The starting design is a 91-residue minibinder that pairs its last strand with a strand of the target, a type II toxin-antitoxin system HicA family toxin from Sphingobacterium sp. SGG-5.

Target: MISISQYNLDKIEALVENIGYKIRYEKGNFRTGACVLQHTKVIVVNKFSTLEIKINSLIQLIREFEINIKDLDEKQGQFYKSLLKEER

Starting binder: MKVEKKGNTLTIRLDSGIIVEVTALENKIKIKVISDKGVREYVVEKSERLRKKGVDLDNVKVSLADVEGLDLVQAEIPTKDGRVMQHFVEL

Modelled complex:
């Protein structure tokens, strides 16, 4: 399990952007989730959520995405693999 | 709210009149939203892990999302291992 830090949030965001998702921080009463807006893959992040919730929500989305490892550089690939190792 | 399940498709009618159909297929999840703005369909491709875990259609929840500046339906789609996927569909 990765630590809850802004550094790790930044790494997670870089990973999802590298695979084609645009991240939008929005205000409101909703749970962070994925969609397509006008043909663009988007993750809508709840701006009011805690750092822990932001990180865990993004990791949960990453685990369900169809990701091709070859689209990631070696460092991002290792980071991605570490996120997949998490067990319930 | 009215909920009906037929096979691998869950149909949810919101009080607003919006209809949401969630269909769990082997390799994908289809989310169809029918409203006065038309029909929107969004497809979620399943990862290998998601295909193995399966989707728990009986516990899908949908709502109008309270997101500033966006008209979205939010679909909360549980997997059978207890995790929950959060997806939006633009109206």

Binder Gln86 and Phe88 form backbone hydrogen bonds with target Ala34. Alongside, binder residues 66 to 68 follow the target loop containing Lys27 and Asn29, while binder Val84 and Met85 meet a target helix. All structures and binding changes here are computed predictions, unconfirmed by measurement.

## Design 1: S47K/D66H/Q86M

Binder Ser47 rests against target Glu64, Asp66 hydrogen-bonds to target Asn29, and Gln86 lies along target Arg31. My guess from the prediction is that S47K/D66H/Q86M greatly weakens binding. No reliable pose emerges, so I cannot assign blame, and the start remains the working design.

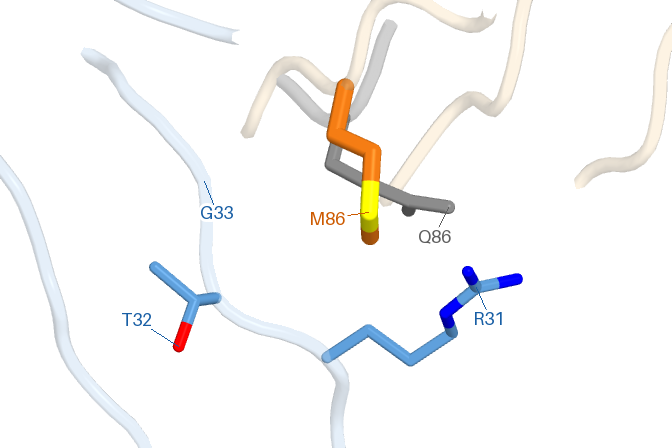
Q86M beside target Arg31, Thr32 and Gly33, with the old side chain gray, the new one orange and target residues blue. The close-ups each come from a single predicted structure, whose polar contacts are dashed; the text goes by what most predictions agree on, which may be fewer bonds.

## Design 2: E45K

Binder Glu45 only grazes target Glu64. Predicted binding under E45K is about the same. The lysine brushes target Glu64 and Glu66, probably too lightly for its charge to matter. Binder Arg49 gains a salt bridge to target Glu64, but the mutation is not kept.

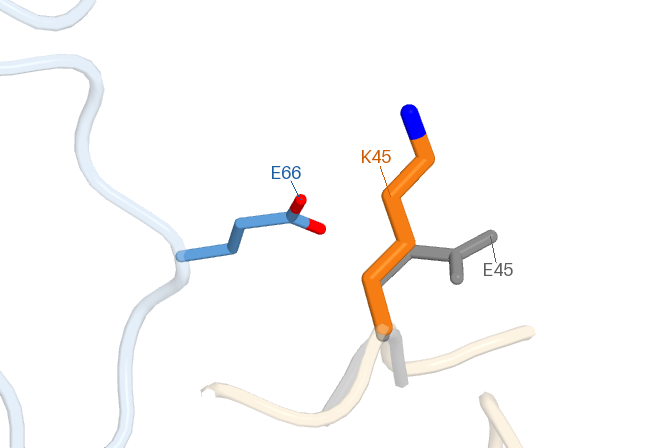
E45K beside target Glu66.

## Design 3: L70F/R83Y/H87F

Binder Leu70 touches target Arg24, Arg83 sits near the similarly charged target Arg63, and His87 hydrogen-bonds to the backbone of target Ala34. I would flag L70F/R83Y/H87F as probably indistinguishable from the working design in predicted binding. Phe70 adds target Leu37, Tyr83 lies against target Gln60 and Arg63, and Phe87 rests on target Ala34. New packing may offset lost hydrogen bonding, and none of these is kept.

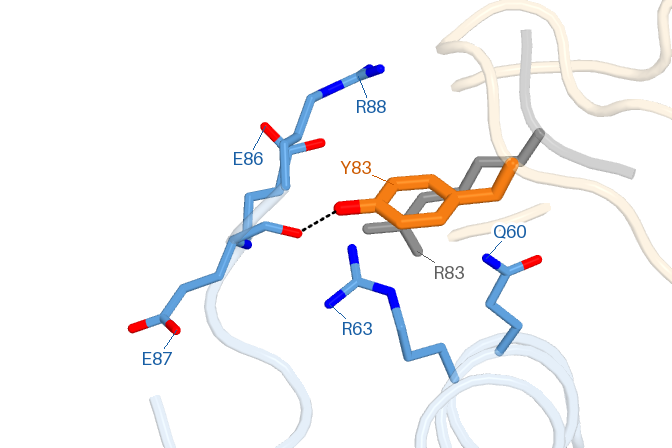
R83Y with target Gln60, Arg63 and Arg88.

## Design 4: V84S

Binder Val84 hydrogen-bonds through its backbone to target Gln60. Computed binding by the V84S variant surpasses that of the working design, which it replaces. Ser84 keeps that bond, and binder Lys53 gains a salt bridge to target Glu64. A small polar side chain may suit this spot better, though the local contacts show no clear cause.

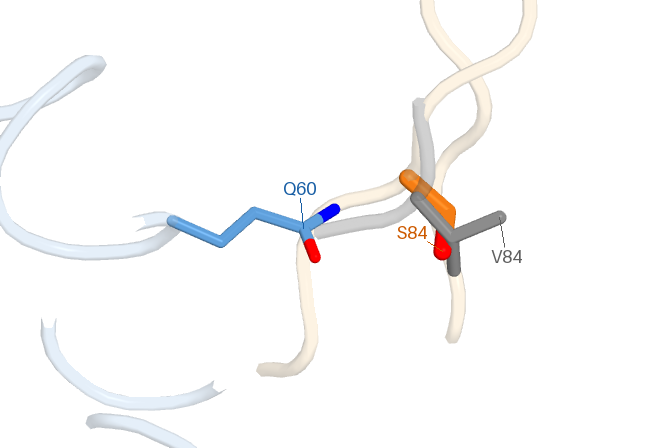
V84S beside target Gln60.

## Design 5: Y42W/K46R/M85H

Binder Tyr42 covers target Cys35 and Val36, Lys46 skims target Glu66, and Met85 leans on target Glu64. Following Y42W/K46R/M85H, the binder is predicted to bind much more weakly. Trp42 adds target Ala34, Arg46 stays peripheral, and His85 still meets target Glu64. Nearby hydrogen bonds rearrange and the binder's Lys53 salt bridge disappears, suggesting a poorer fit against the helix that I cannot pin on one mutation.

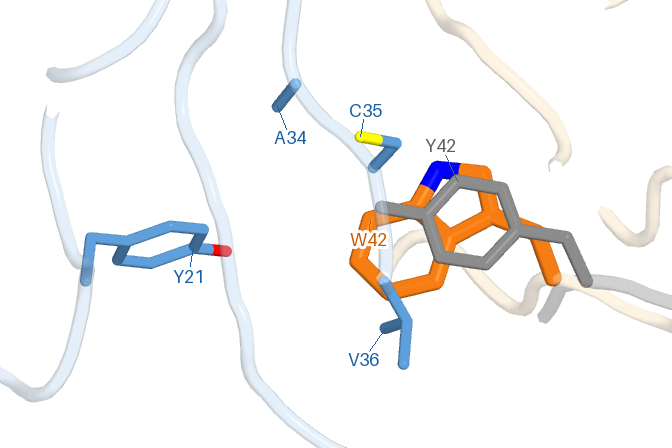
Y42W with target Tyr21, Ala34, Cys35 and Val36.

## Design 6: Y42M/V55I/Q86E

Binder Tyr42 contacts target Cys35 and Val36, Val55 has no lasting target contact, and Gln86 lies along target Arg31. I expect from the prediction that Y42M/V55I/Q86E strengthens binding, and all three carry forward. Met42 retains only target Cys35, and Ile55 stays off the interface. Glu86 keeps its backbone pairing and adds a salt bridge to target Arg31, a plausible contribution that this design does not isolate.

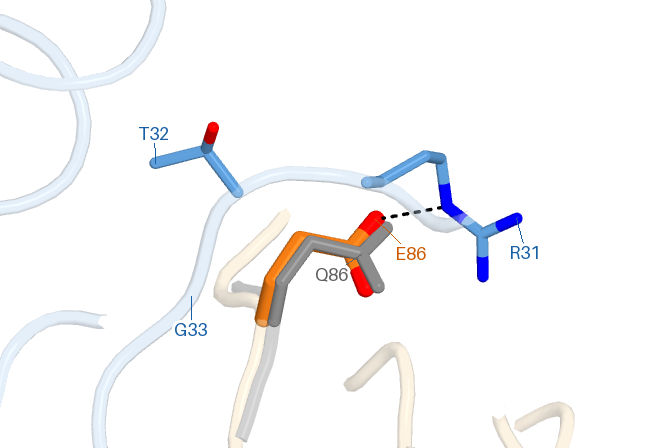
Q86E with target Arg31, Thr32 and Gly33.

## Design 7: K2E

Binder Lys2, in the first strand, makes no persistent contact with the target. Modelled binding under K2E is essentially preserved. The glutamate finds no partner either, which probably explains the indifference, and the lysine stays.

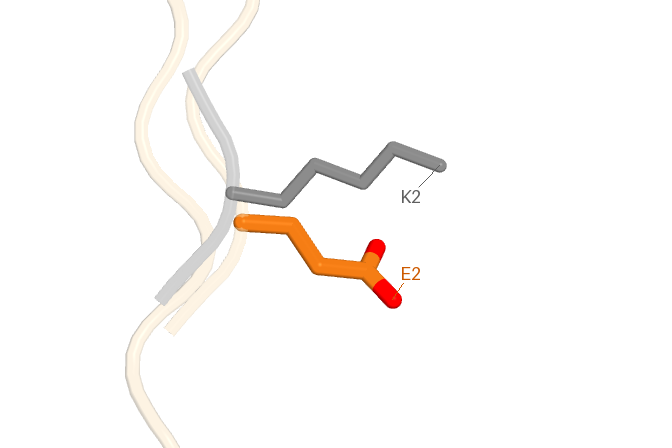
K2E, with no target residue near enough to draw.

## Design 8: E76D

Binder Glu76, in the seventh strand, forms a salt bridge with target Arg31. The prediction flags E76D as far looser than the working design. Asp76 still makes the bridge. Its shorter reach might strain the geometry, but the contacts do not explain so large a loss.

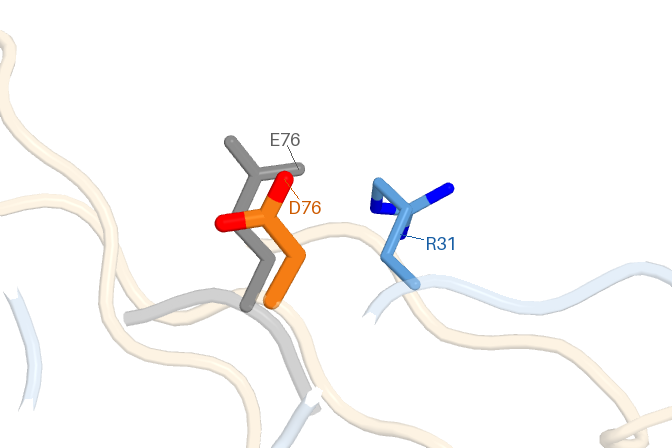
E76D beside target Arg31.

## Design 9: K46L

Binder Lys46 sits in a loop, just brushing target Glu66. Predicted binding by the K46L variant trails that of the working design. Leucine is equally peripheral, but binder Arg49 leaves target Leu84 and binder Lys53 loses its bridge to target Glu64, so the cost may be indirect.

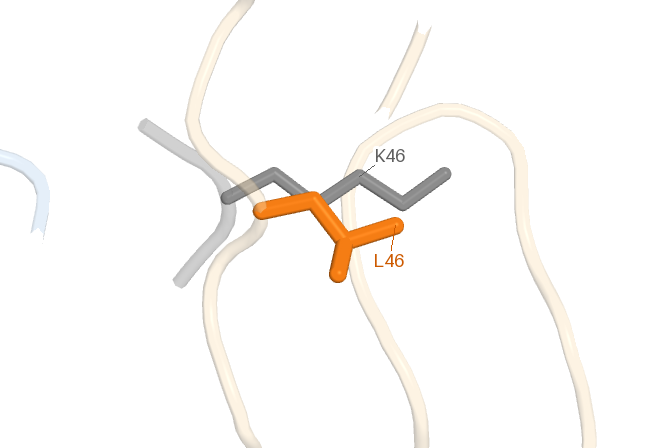
K46L, with no target residue within drawing range.

## Design 10: I18L

Binder Ile18, in the third strand, has no stable contact with the target. Following I18L, the binder is predicted to bind more strongly, and this becomes the working design. Leu18 is also off the interface, so contacts offer no explanation; better packing within the binder is one possibility.

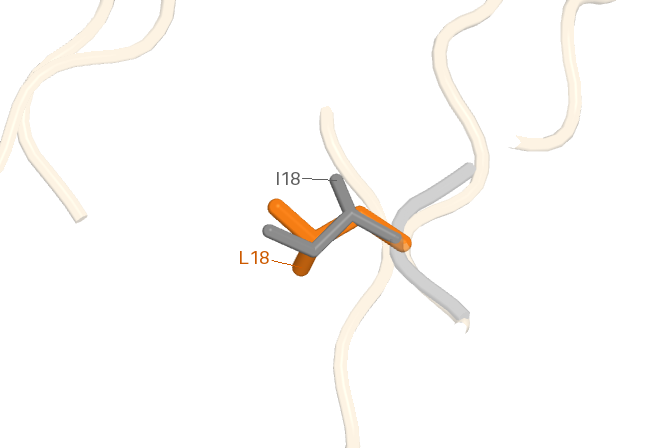
I18L, with no target residue close enough to show.

## Design 11: F88W

Binder Phe88 nestles among target Phe30, Gly33, Cys35 and Val44. My reading of the prediction is that F88W weakens binding severely. The binder can no longer be placed with confidence, perhaps because the indole is too large for this pocket.

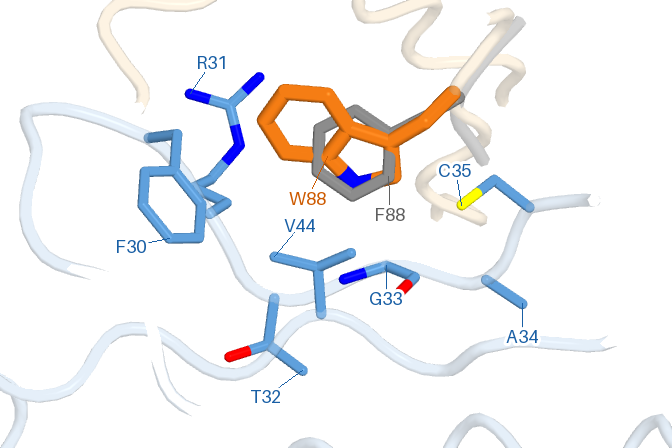
F88W among target Phe30, Gly33, Cys35 and Val44.

## Design 12: E68D

Binder Glu68 lies against target Lys27, and their backbones hydrogen-bond. Computed binding under E68D is badly impaired. Asp68 keeps the charge and the same contacts, which leaves the loss unexplained, though side-chain length may matter.

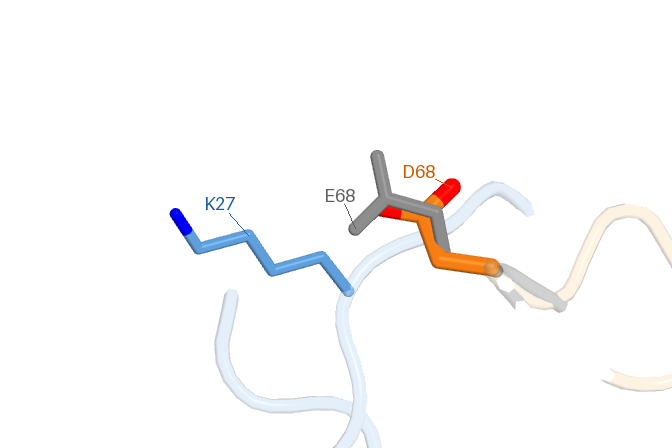
E68D beside target Lys27.

## Design 13: E68R

The same binder Glu68, resting on target Lys27, now reverses charge. I would flag E68R as looser in prediction than the working design. Arg68 keeps the backbone bond but loses the packing, and new salt bridges to target Glu87 elsewhere apparently do not compensate. Since aspartate fares worse still, charge alone cannot explain the preference for glutamate.

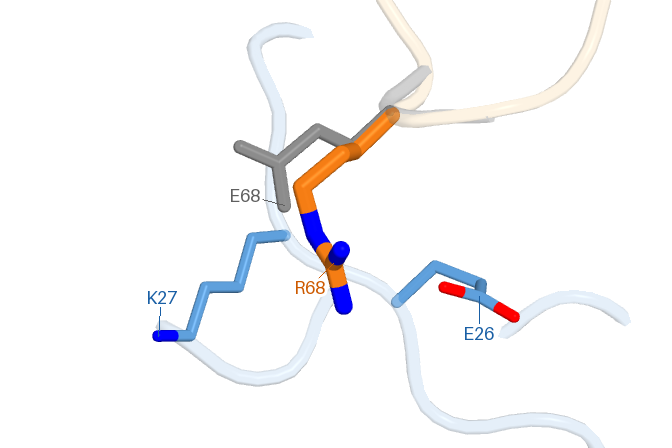
E68R with target Glu26 and Lys27.

## Design 14: M85N

Binder Met85 leans on target Glu64. Modelled binding by the M85N variant falls far behind that of the working design. Yet Asn85 hydrogen-bonds to target Gln60 and Glu64 and touches target Leu61. Those bonds may not repay the cost of stripping water from an amide where methionine once packed.

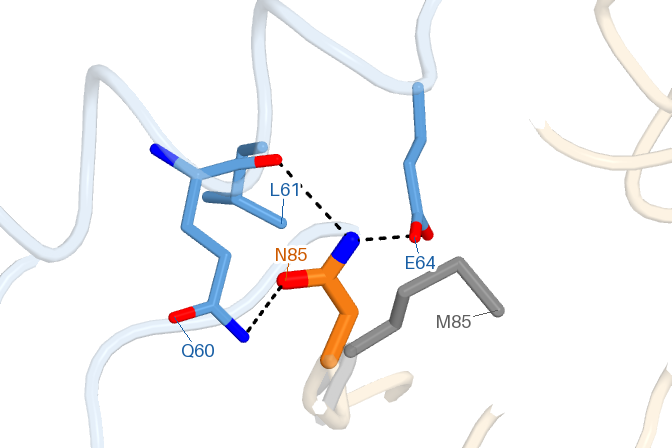
M85N with target Gln60, Leu61 and Glu64.

## Design 15: L72S/Q74H/F88Y

Binder Leu72 grazes target Leu37, Gln74 hydrogen-bonds to the backbone of target Arg31, and Phe88 fills the pocket beside target Phe30. Following L72S/Q74H/F88Y, the binder is expected to bind far more weakly. There is no trustworthy pose to inspect, and this design alone cannot separate the three effects.

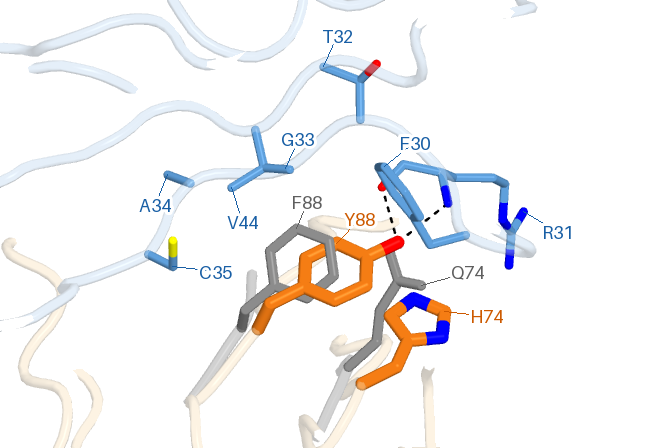
F88Y and Q74H with target Phe30, Arg31, Cys35 and Val44.

## Design 16: F88Y

Here only binder Phe88 changes, in its pocket of target Phe30, Gly33, Cys35 and Val44. Going by the prediction, F88Y greatly weakens binding. Tyr88 hydrogen-bonds to the backbone of target Arg31 but loses target Phe30 and Val44, while binder Gln74 loses its own bond to that backbone. As with tryptophan, the pocket seems to resist anything larger than phenylalanine.

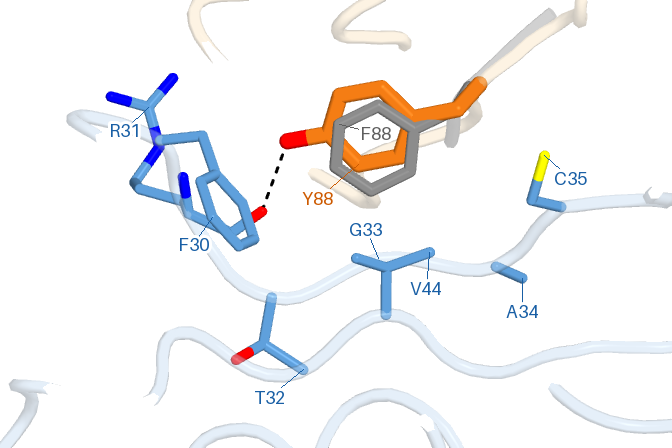
F88Y with target Phe30, Arg31, Gly33, Cys35 and Val44.

## Design 17: R49M/E76M/H87E

Binder Arg49, in the helix, rests on target Leu84, while Glu76 and His87 now only skim target Arg31 and Ala34, respectively. Predicted binding under R49M/E76M/H87E is sharply impaired. Met49 shifts to target Glu64, Met76 has no steady partner, and Glu87 remains marginal. Binder Met42 also leaves target Cys35, so several losses may add up.

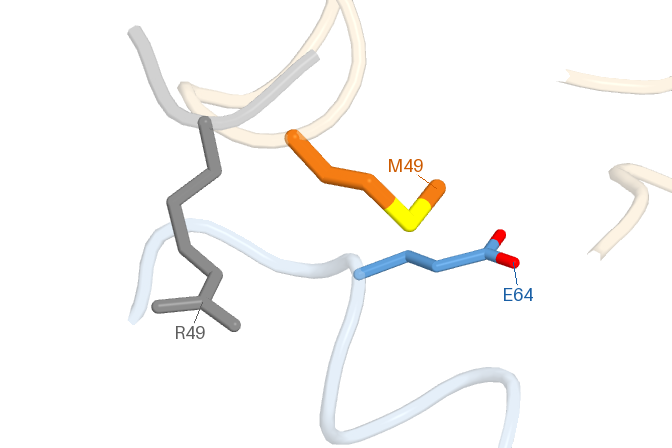
R49M beside target Glu64, with the old binder overlaid on the new pose.

## Design 18: D66K

Binder Asp66 sits against target Asn29, backbone bonded to backbone. The computation flags D66K as much looser than the working design. Lys66 loses that pairing and merely brushes target Lys27, while binder Glu68 ends up near the similarly charged target Glu26. The two loops appear to fall out of alignment.

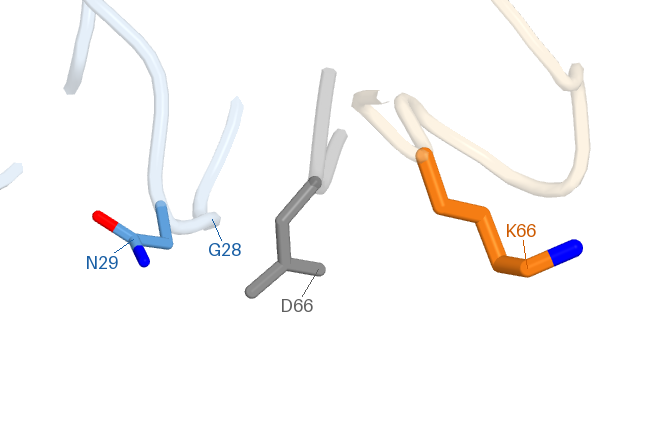
D66K with target Gly28 and Asn29.

## Design 19: E86R

Binder Glu86 forms a salt bridge with target Arg31 and pairs with the backbone of target Ala34. Predicted binding by the E86R variant lags far behind that of the working design. The backbone pairing survives, but Arg86 puts positive charge beside target Arg31. Repulsion is the likely cause, consistent with the gain in the design containing Q86E.

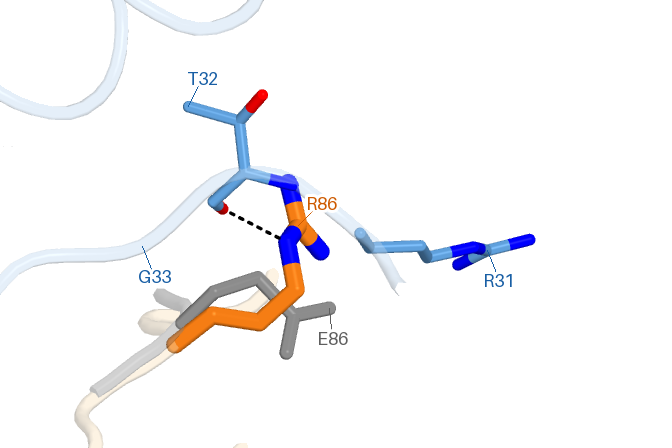
E86R with target Arg31, Thr32 and Gly33.

## The final design

The best overall is design 10, carrying I18L/Y42M/V55I/V84S/Q86E. It has a confidently modelled interface and is predicted to bind far better than the start.

Final binder: MKVEKKGNTLTIRLDSGLIVEVTALENKIKIKVISDKGVREMVVEKSERLRKKGIDLDNVKVSLADVEGLDLVQAEIPTKDGRSMEHFVEL

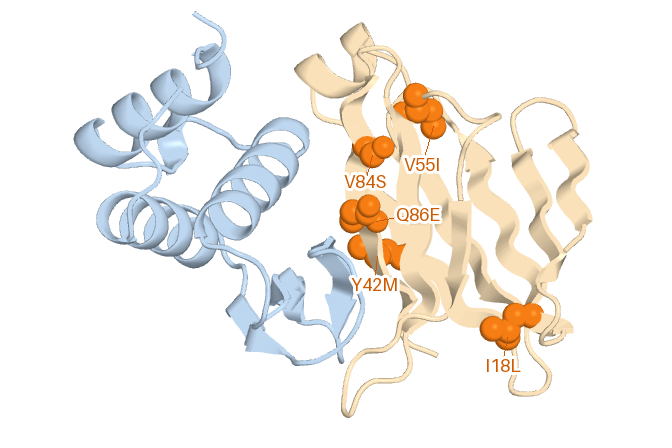
The final complex, with the target pale blue, the binder pale orange and side chains that differ from the start as orange spheres.

## What the target wants

The predictions favor a binder that pairs its backbone with target Ala34, Lys27 and Asn29 and seats Phe88 against target Phe30, Gly33, Cys35 and Val44. Around target Arg31 they favor binder Glu86, Gln74 and Glu76. Along the target loop they prefer binder Asp66 and Glu68, and against the helix, a small polar Ser84 beside a nonpolar Met85. Binder Leu18 helps without touching the target.

They argue against a larger ring at binder position 88, positive charge at 66, 68 or 86, asparagine at 85, leucine at 46, and shortening glutamate to aspartate at 68 or 76. On this target, predicted binding seems to depend on side-chain fit as well as charge, and new hydrogen bonds are a poor trade for established packing.